The target was a helix-turn-helix domain-containing protein from Rhizobiaceae, possibly a single domain of it: MNPYSEPERLTIMLACCYKASQQHFSHLPLRYLISPPNHMLDAALARQVALYIFHEEFNVPRRRIVSMLGIARSTMLMAVRVIEARRADGVFDRMYHRVASRAGDLFMAELAKAAEAA

The starting binder was a 124-residue nanobody: QVKLEESGGGLVQAGGSLRLSCAASERTFSLRLMAWFRQAPGAEREFVAVIDLRDGSTYYADSVKGRFTISRDNAKVTVYLQMNNLKREDTAVYFCAVSLLRTGSGLEKRYAYWGQGTQVTVSS

Predicted starting complex, target first:
């Protein structure tokens, strides 16, 4: 039985996406992925990876992500465009799959903990 | 809450056909994959087939490719497994499963929600 409501699942999924991306961009504090400082391109990229995984791997519509985060629609559209373009490169694509797999692992671990506590 | 209900199992002669159905209670964007796994007595549960609810793509275990077809009803969150040319080795409990994410689609551990299972028995 899933112990989380839909909004709770989405919040936890997003947190797992941020954490997985941060583990790859490990020089960045998590807060920089959530709210990248202006002109910090690696923080912006790390957030784009997280948002893309949330949309593409967890099947969350872009409109819902925009609403959840209060970000500009163009910010979300750019995240999709940038990551899709970069995935054409094999090295980036392999890294992408590792991060996406880690996000899935983290999320399944959260579900398992919640099920045990229930 | 995601609840899964399988149906369509039963006893069938070798060479025959069965169609399994799995209905999910939740129809949302958060359901990514629906899959069938099976478990024969004394064996590990094994992947059979998966359909991606977002784009309709499918993937099959080698042991069933060409004989089994996974499909979905666009109007409902219902997935079917058409099993043709059944063999004795197809005898198992068949489980429907749902994953909330695409990666690791053939890996049992990626599936958060599982049905109770439906028995398929193939006699000679």
């Amino acid at each position: 039985m899933n112990p989380y409501s839909e909004p709770e699942r989405l919040t936890i999924m997003l947190a797992c996406c941020y954490k997985a991306s941060q583990q790859h961009f490990s020089h960045l504090p998590l807060r920089y992925l959530i709210s990248p400082p202006n002109h910090m391109l690696d923080a912006a990229l790390a957030r784009q990876v997280a948002l893309y995984i949330f949309h593409e791997e967890f099947n969350v519509p872009r409109r819902r992500i925009v609403s959840m985060l209060g970000i500009a629609r163009s910010t979300m559209l750019m995240a999709v465009r940038v990551i899709e373009a970069r995935r054409a490169d094999g090295v980036f694509d392999r890294m992408y799959h590792r991060v996406a797999s880690r996000a899935g692992d983290l999320f399944m671990a959260e579900l398992a903990k919640a099920a045990e506590a229930a | 809450q995601v609840k899964l209900e399988e149906s369509g199992g039963g006893l069938v002669q070798a060479g025959g056909s069965l169609r399994l159905s799995c209905a999910a209670s939740e129809r949302t964007f958060s359901l990514r994959l629906m899959a069938w796994f099976r478990q024969a007595p004394g064996a590990e549960r094994e992947f059979v087939a998966v359909i991606d609810l977002r784009d309709g793509s499918t993937y099959y275990a080698d042991s069933v490719k060409g004989r089994f077809t996974i499909s979905r009803d666009n109007a409902k969150v219902t997935v079917y497994l058409q099993m043709n040319n059944l063999k004795r080795e197809d005898t198992a409990v068949y489980f429907c499963a749902v994953s909330l994410l695409r990666t690791g689609s053939g890996l049992e551990k990626r599936y958060a929600y599982w049905g109770q299972g439906t028995q398929v028995t193939v006699s000679s």

The site spanned the target's N-terminal region, a stretch from H55 to N59 that includes acidic E56 and E57, and a helical face around G104, D105 and F107. The binder met it through its three CDR loops and its own N-terminus. Residues are numbered sequentially along each chain, not by an antibody scheme. All structures were model-generated, and effects on binding were predicted from them rather than measured.

Design 1 combined L100K and R110K in the binder's CDR3. L100 had rested against target M13 and F107, while R110 had contacted target S101 and G104 and formed a salt bridge with D105. The pair was a predicted loss relative to the start, and the model could not place the binder reliably. A charge beside M13 and F107 may have been costly, but the two effects could not be separated.

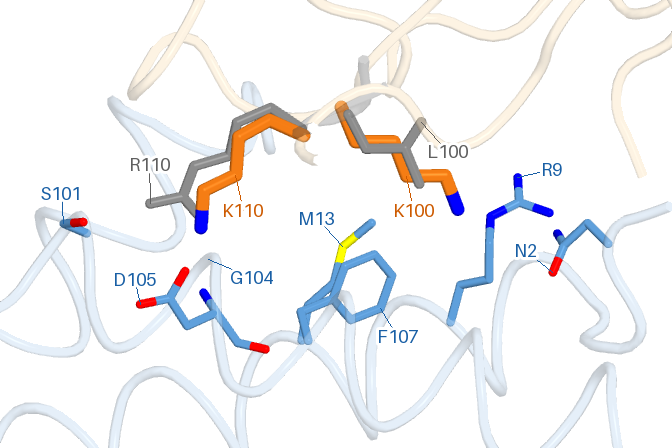
L100K and R110K overlaid on the earlier pose, with old side chains in gray, new ones in orange, and target residues including M13, D105 and F107 in blue. The close-ups each come from a single predicted structure, whose polar contacts are dashed; the discussion ignores those that don't recur across predictions.

Design 2 carried L100I alone, changing the shape of the side chain against target M13 and F107. It was less likely to bind, by the model, and its pose was uncertain. Isoleucine is as hydrophobic as leucine but branches nearer the backbone, so the patch probably required a suitable shape as well.

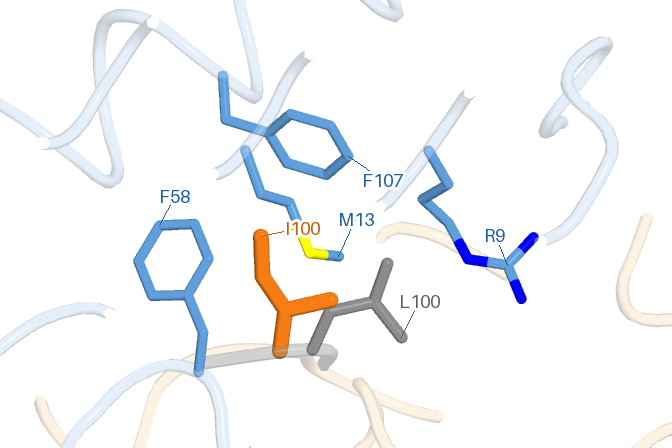
L100I with target R9, M13, F58 and F107.

Design 3 introduced R110Y, replacing the arginine that hydrogen-bonded to target S101 and G104 and paired with D105. This gave a predicted gain and became the running best. The tyrosine lay against G104 and hydrogen-bonded to D105, and binder T103 gained contact with target S101. Glycine leaves a flat spot on a helix, which the ring plausibly covered while retaining a polar link to the aspartate.

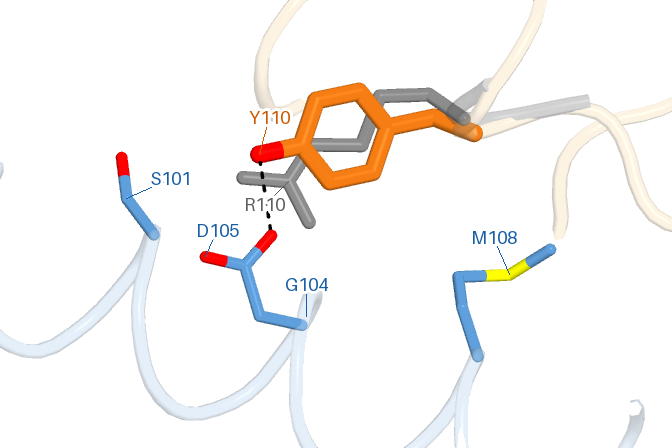
R110Y with target S101, G104, D105 and M108.

Design 4 added T28R and S30H in CDR1, where T28 had hydrogen-bonded to target E6 and S30 had only grazed R9, F58 and N59. Predicted binding was essentially unchanged, and neither mutation was kept. R28 found no stable partner, whereas H30 touched E6 and hydrogen-bonded to R9, so the lost and gained contacts may have cancelled.

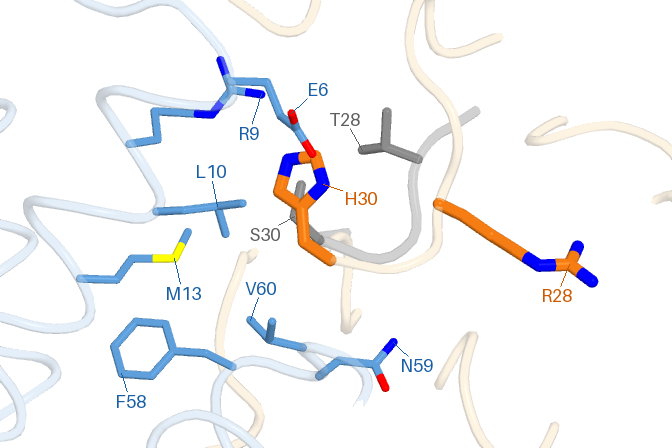
T28R and S30H with target residues including E6, R9 and N59.

In design 5, R54S removed a CDR2 arginine that had formed a salt bridge with target E56, hydrogen-bonded to H55 and the nearby backbone, and touched N59. A predicted loss followed, with no dependable pose. Serine is uncharged and probably too short to maintain that network.

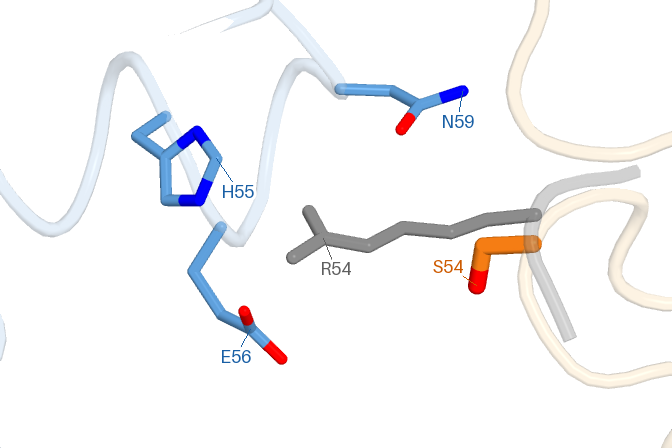
R54S with target H55, E56 and N59.

Design 6 made T103I in CDR3, at a threonine that had leaned on target S101. It was much more likely to bind, by the model, and became the running best. The isoleucine nestled against target E57, F58 and A100. Binder L101 also reached target F107, while binder F29 shifted away from L10, N59 and V60 toward R9. Replacing a hydroxyl with a larger hydrocarbon group probably filled the space beside F58 more completely.

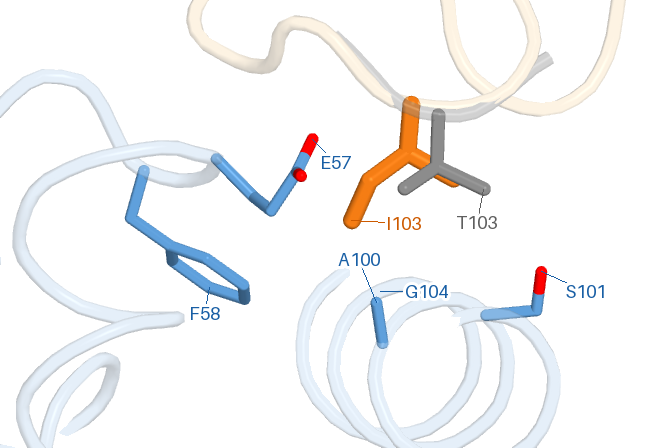
T103I with target E57, F58, A100, S101 and G104.

Design 7 tested S30V at a CDR1 serine that by then only brushed target N59. The model saw no appreciable difference, and the serine stayed. Valine was just as marginal a partner for N59, consistent with a position at the rim of the interface.

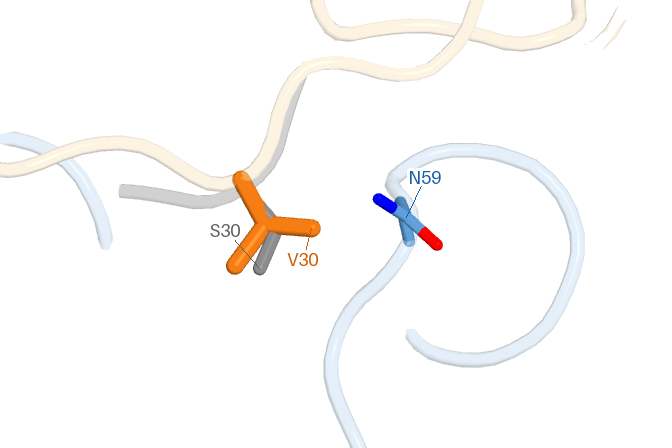
S30V with target N59.

Design 8 carried F29D, removing a CDR1 ring that had contacted target N2 and R9. It was about as likely to bind as the running best, by the model, and was not retained. D29 made only a backbone hydrogen bond to N59. The phenylalanine's partners had already varied between designs, suggesting that it was not a firm anchor.

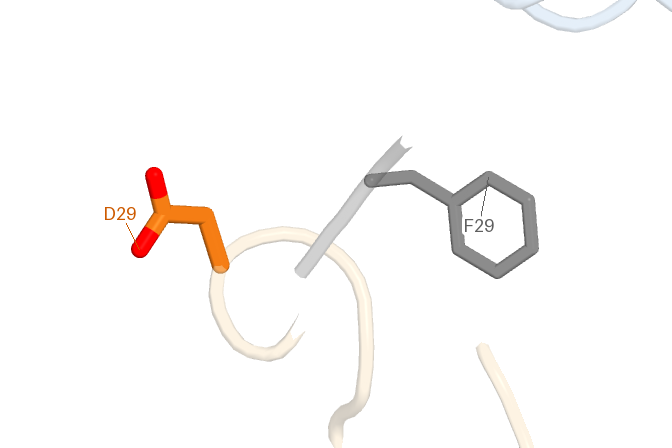
F29D with the old binder overlaid on the new pose and no target residue near enough to be drawn.

Design 9 paired R102F with Y110L in CDR3. R102 had formed salt bridges with target E56 and E57 and a backbone hydrogen bond with E57, despite lying near the like-charged R87. Y110 had covered target G104, D105 and M108 and hydrogen-bonded to D105. The result was a large predicted loss, and no reliable pose emerged. Both mutations removed polar partners of acidic residues, a likely cause, although their separate shares were unknown.

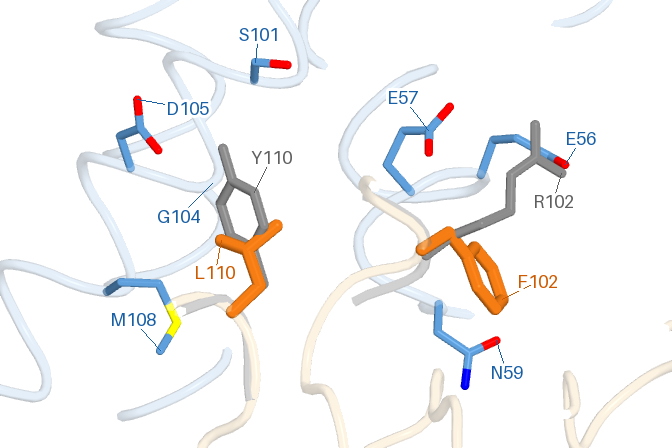
R102F and Y110L overlaid on the earlier pose, with target residues including E56, E57, D105 and M108.

Design 10 combined L31Y in CDR1 with L100Y in CDR3. L31 had made only glancing contact with target N59, and L100 had rested on M13. Together they produced a large predicted gain, and both entered the running best. Y100 spread across target R9, M13, F107 and L111, while Y31 remained at the fringe of N59. Binder Q1 and Y113 gained contact with target Y4, and F29 left R9. The broad ring at 100 offered the more visible explanation, but neither mutation was tested alone.

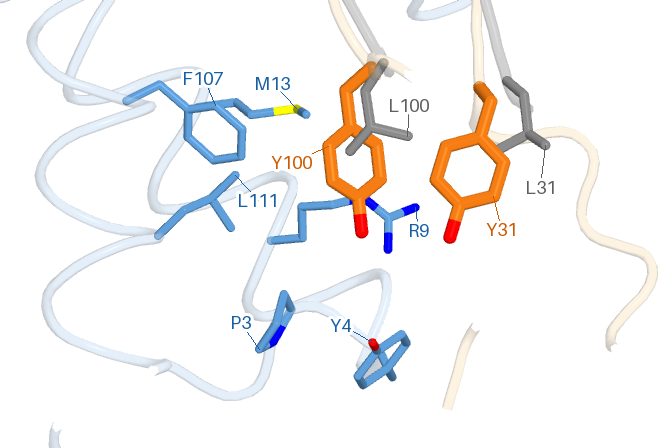
L31Y and L100Y with target residues including Y4, R9, M13, F107 and L111.

In design 11, L101D replaced the CDR3 leucine seated among target F58, G104 and F107. The binder became far less likely to bind, by the model, and could not be positioned with confidence. A carboxylate between two phenylalanines would probably shed water without finding a compensating partner.

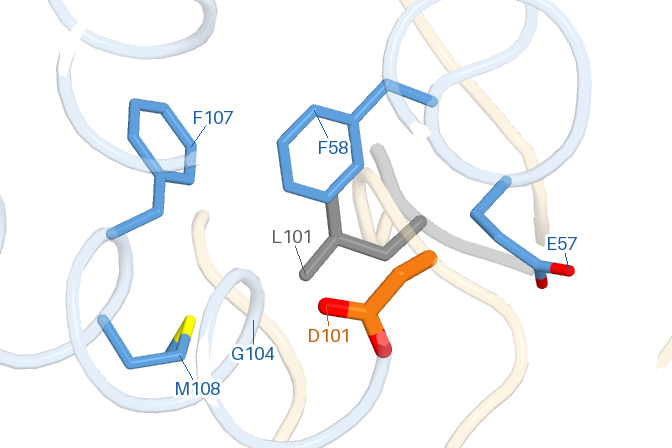
L101D with target residues including F58, G104 and F107.

Design 12 introduced Y100D at the ring spanning target R9, M13, F107 and L111. The predicted loss was large. The aspartate only skimmed the patch and made no salt bridge with R9, although binder F29 picked up contacts with E6 and R9. Like the earlier substitutions here, this suggested that the position needed broad, well-fitting nonpolar coverage.

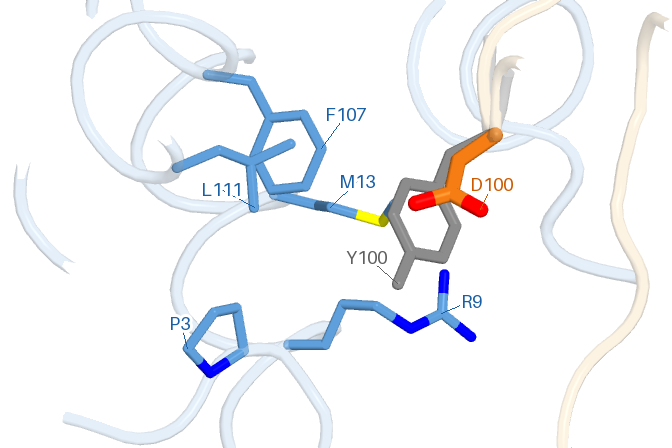
Y100D with target residues including R9, M13, F107 and L111.

Design 13 restored the starting residue with Y110R. The tyrosine had lain over target G104, D105 and M108, hydrogen-bonding to D105 and the S101 backbone. Reversion brought a large predicted loss. Arginine kept the S101 bond and formed a salt bridge with D105, but no longer covered G104 or M108. Despite some new contacts from binder R54 and I103, binder L101 lost target F107, and Q1 and Y113 lost target Y4. The ring apparently helped seat the wider interface.

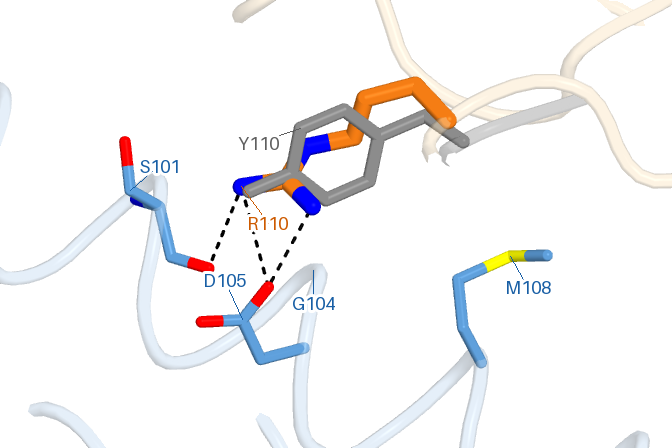
Y110R with target S101, G104, D105 and M108.

Design 14 made Y31R in CDR1, where the tyrosine had scarcely reached target N59. It was less likely to bind, by the model. R31 only grazed N59 and P61, so its own contacts did not explain the result. Binder R32 and R54, however, lost their polar bonds to target E56, perhaps because another positive charge disturbed these nearby arginines.

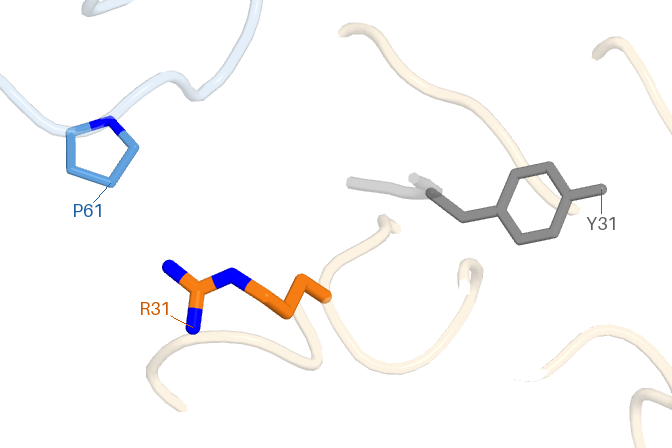
Y31R with target P61, the old binder overlaid on the new pose.

Design 15 carried Y110K, again replacing the ring over target G104, D105 and M108. Binding was much less likely, by the model. Lysine made only a salt bridge with D105, and contacts elsewhere with target Y4 and F107 receded. As with arginine, charge pairing seemed a poor substitute for covering the helix surface.

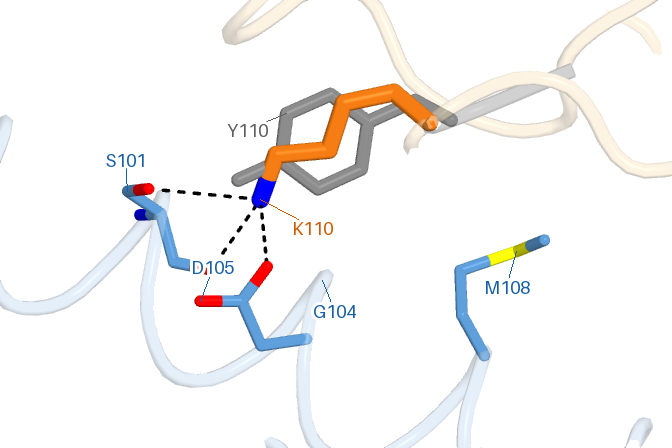
Y110K with target S101, G104, D105 and M108.

In design 16, R32K changed a CDR1 arginine that had hydrogen-bonded to the backbone of target E56 and lain against N59. This was a large predicted loss. Lysine kept the N59 contact but not the hydrogen bond. The salt bridge from binder R54 to E56 also disappeared, as did contacts with target Y4 and F107. Since the charge was conserved, the reach and hydrogen-bonding geometry of the guanidinium group were probably what mattered.

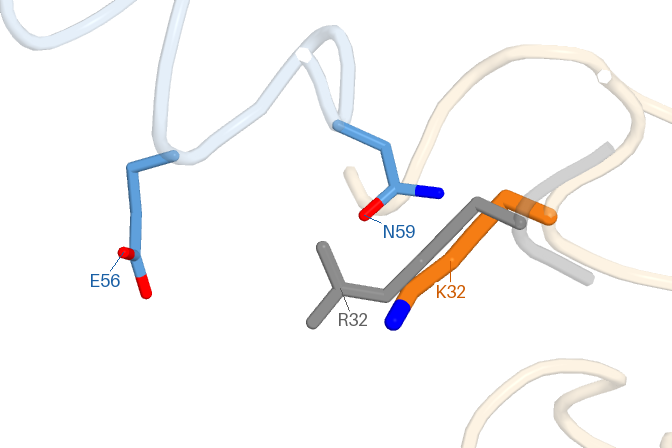
R32K with target E56 and N59.

Design 17 tested A112M at a CDR3 alanine lying just at the edge of target M108 and L111. The model predicted a loss. Methionine reached target F107, M108 and L111, but binder Y100 lost L111 and Y110 lost M108. The longer side chain appeared to compete with the tyrosines for the same surface.

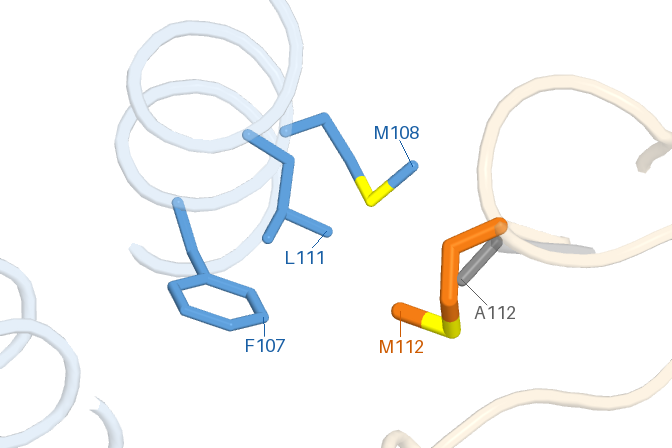
A112M with target F107, M108 and L111.

The overall best was design 10, which carried L31Y, L100Y, T103I and R110Y. It had a confidently modelled interface and was far more likely to bind than the start, by the model. Its sequence was: QVKLEESGGGLVQAGGSLRLSCAASERTFSYRLMAWFRQAPGAEREFVAVIDLRDGSTYYADSVKGRFTISRDNAKVTVYLQMNNLKREDTAVYFCAVSYLRIGSGLEKYYAYWGQGTQVTVSS

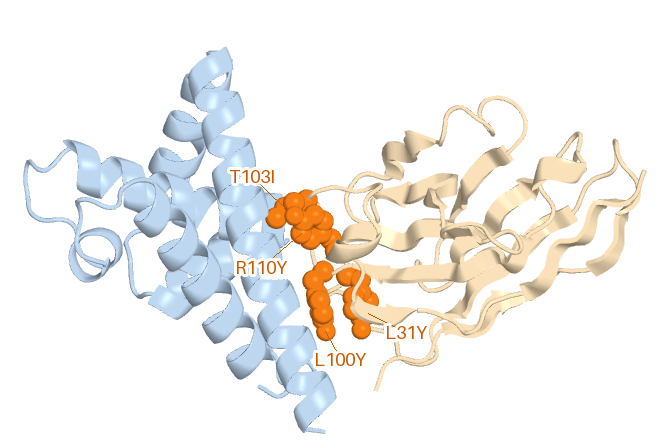
The whole final complex, with the target in pale blue, the binder in pale orange and side chains that differ from the start as orange spheres.

For this target, the predictions favored a CDR3 that covered the nonpolar helical surface. That meant a broad tyrosine at binder position 100 over target M13, F107 and L111, leucine at 101 between F58 and F107, and isoleucine at 103 beside F58. At 110 they favored a tyrosine lying across target G104 and M108 while bonding to D105. Around target E56 and E57, they favored retaining binder R32 and R54, and probably R102, which was changed only alongside another mutation. Binder positions 28 to 30 tolerated the substitutions tried, without predicted benefit. The predictions argued against charges at 100 or 101, isoleucine at 100, basic residues in place of Y110, arginine at 31, lysine at 32, and added bulk at 112 that intruded on surface the tyrosines already occupied.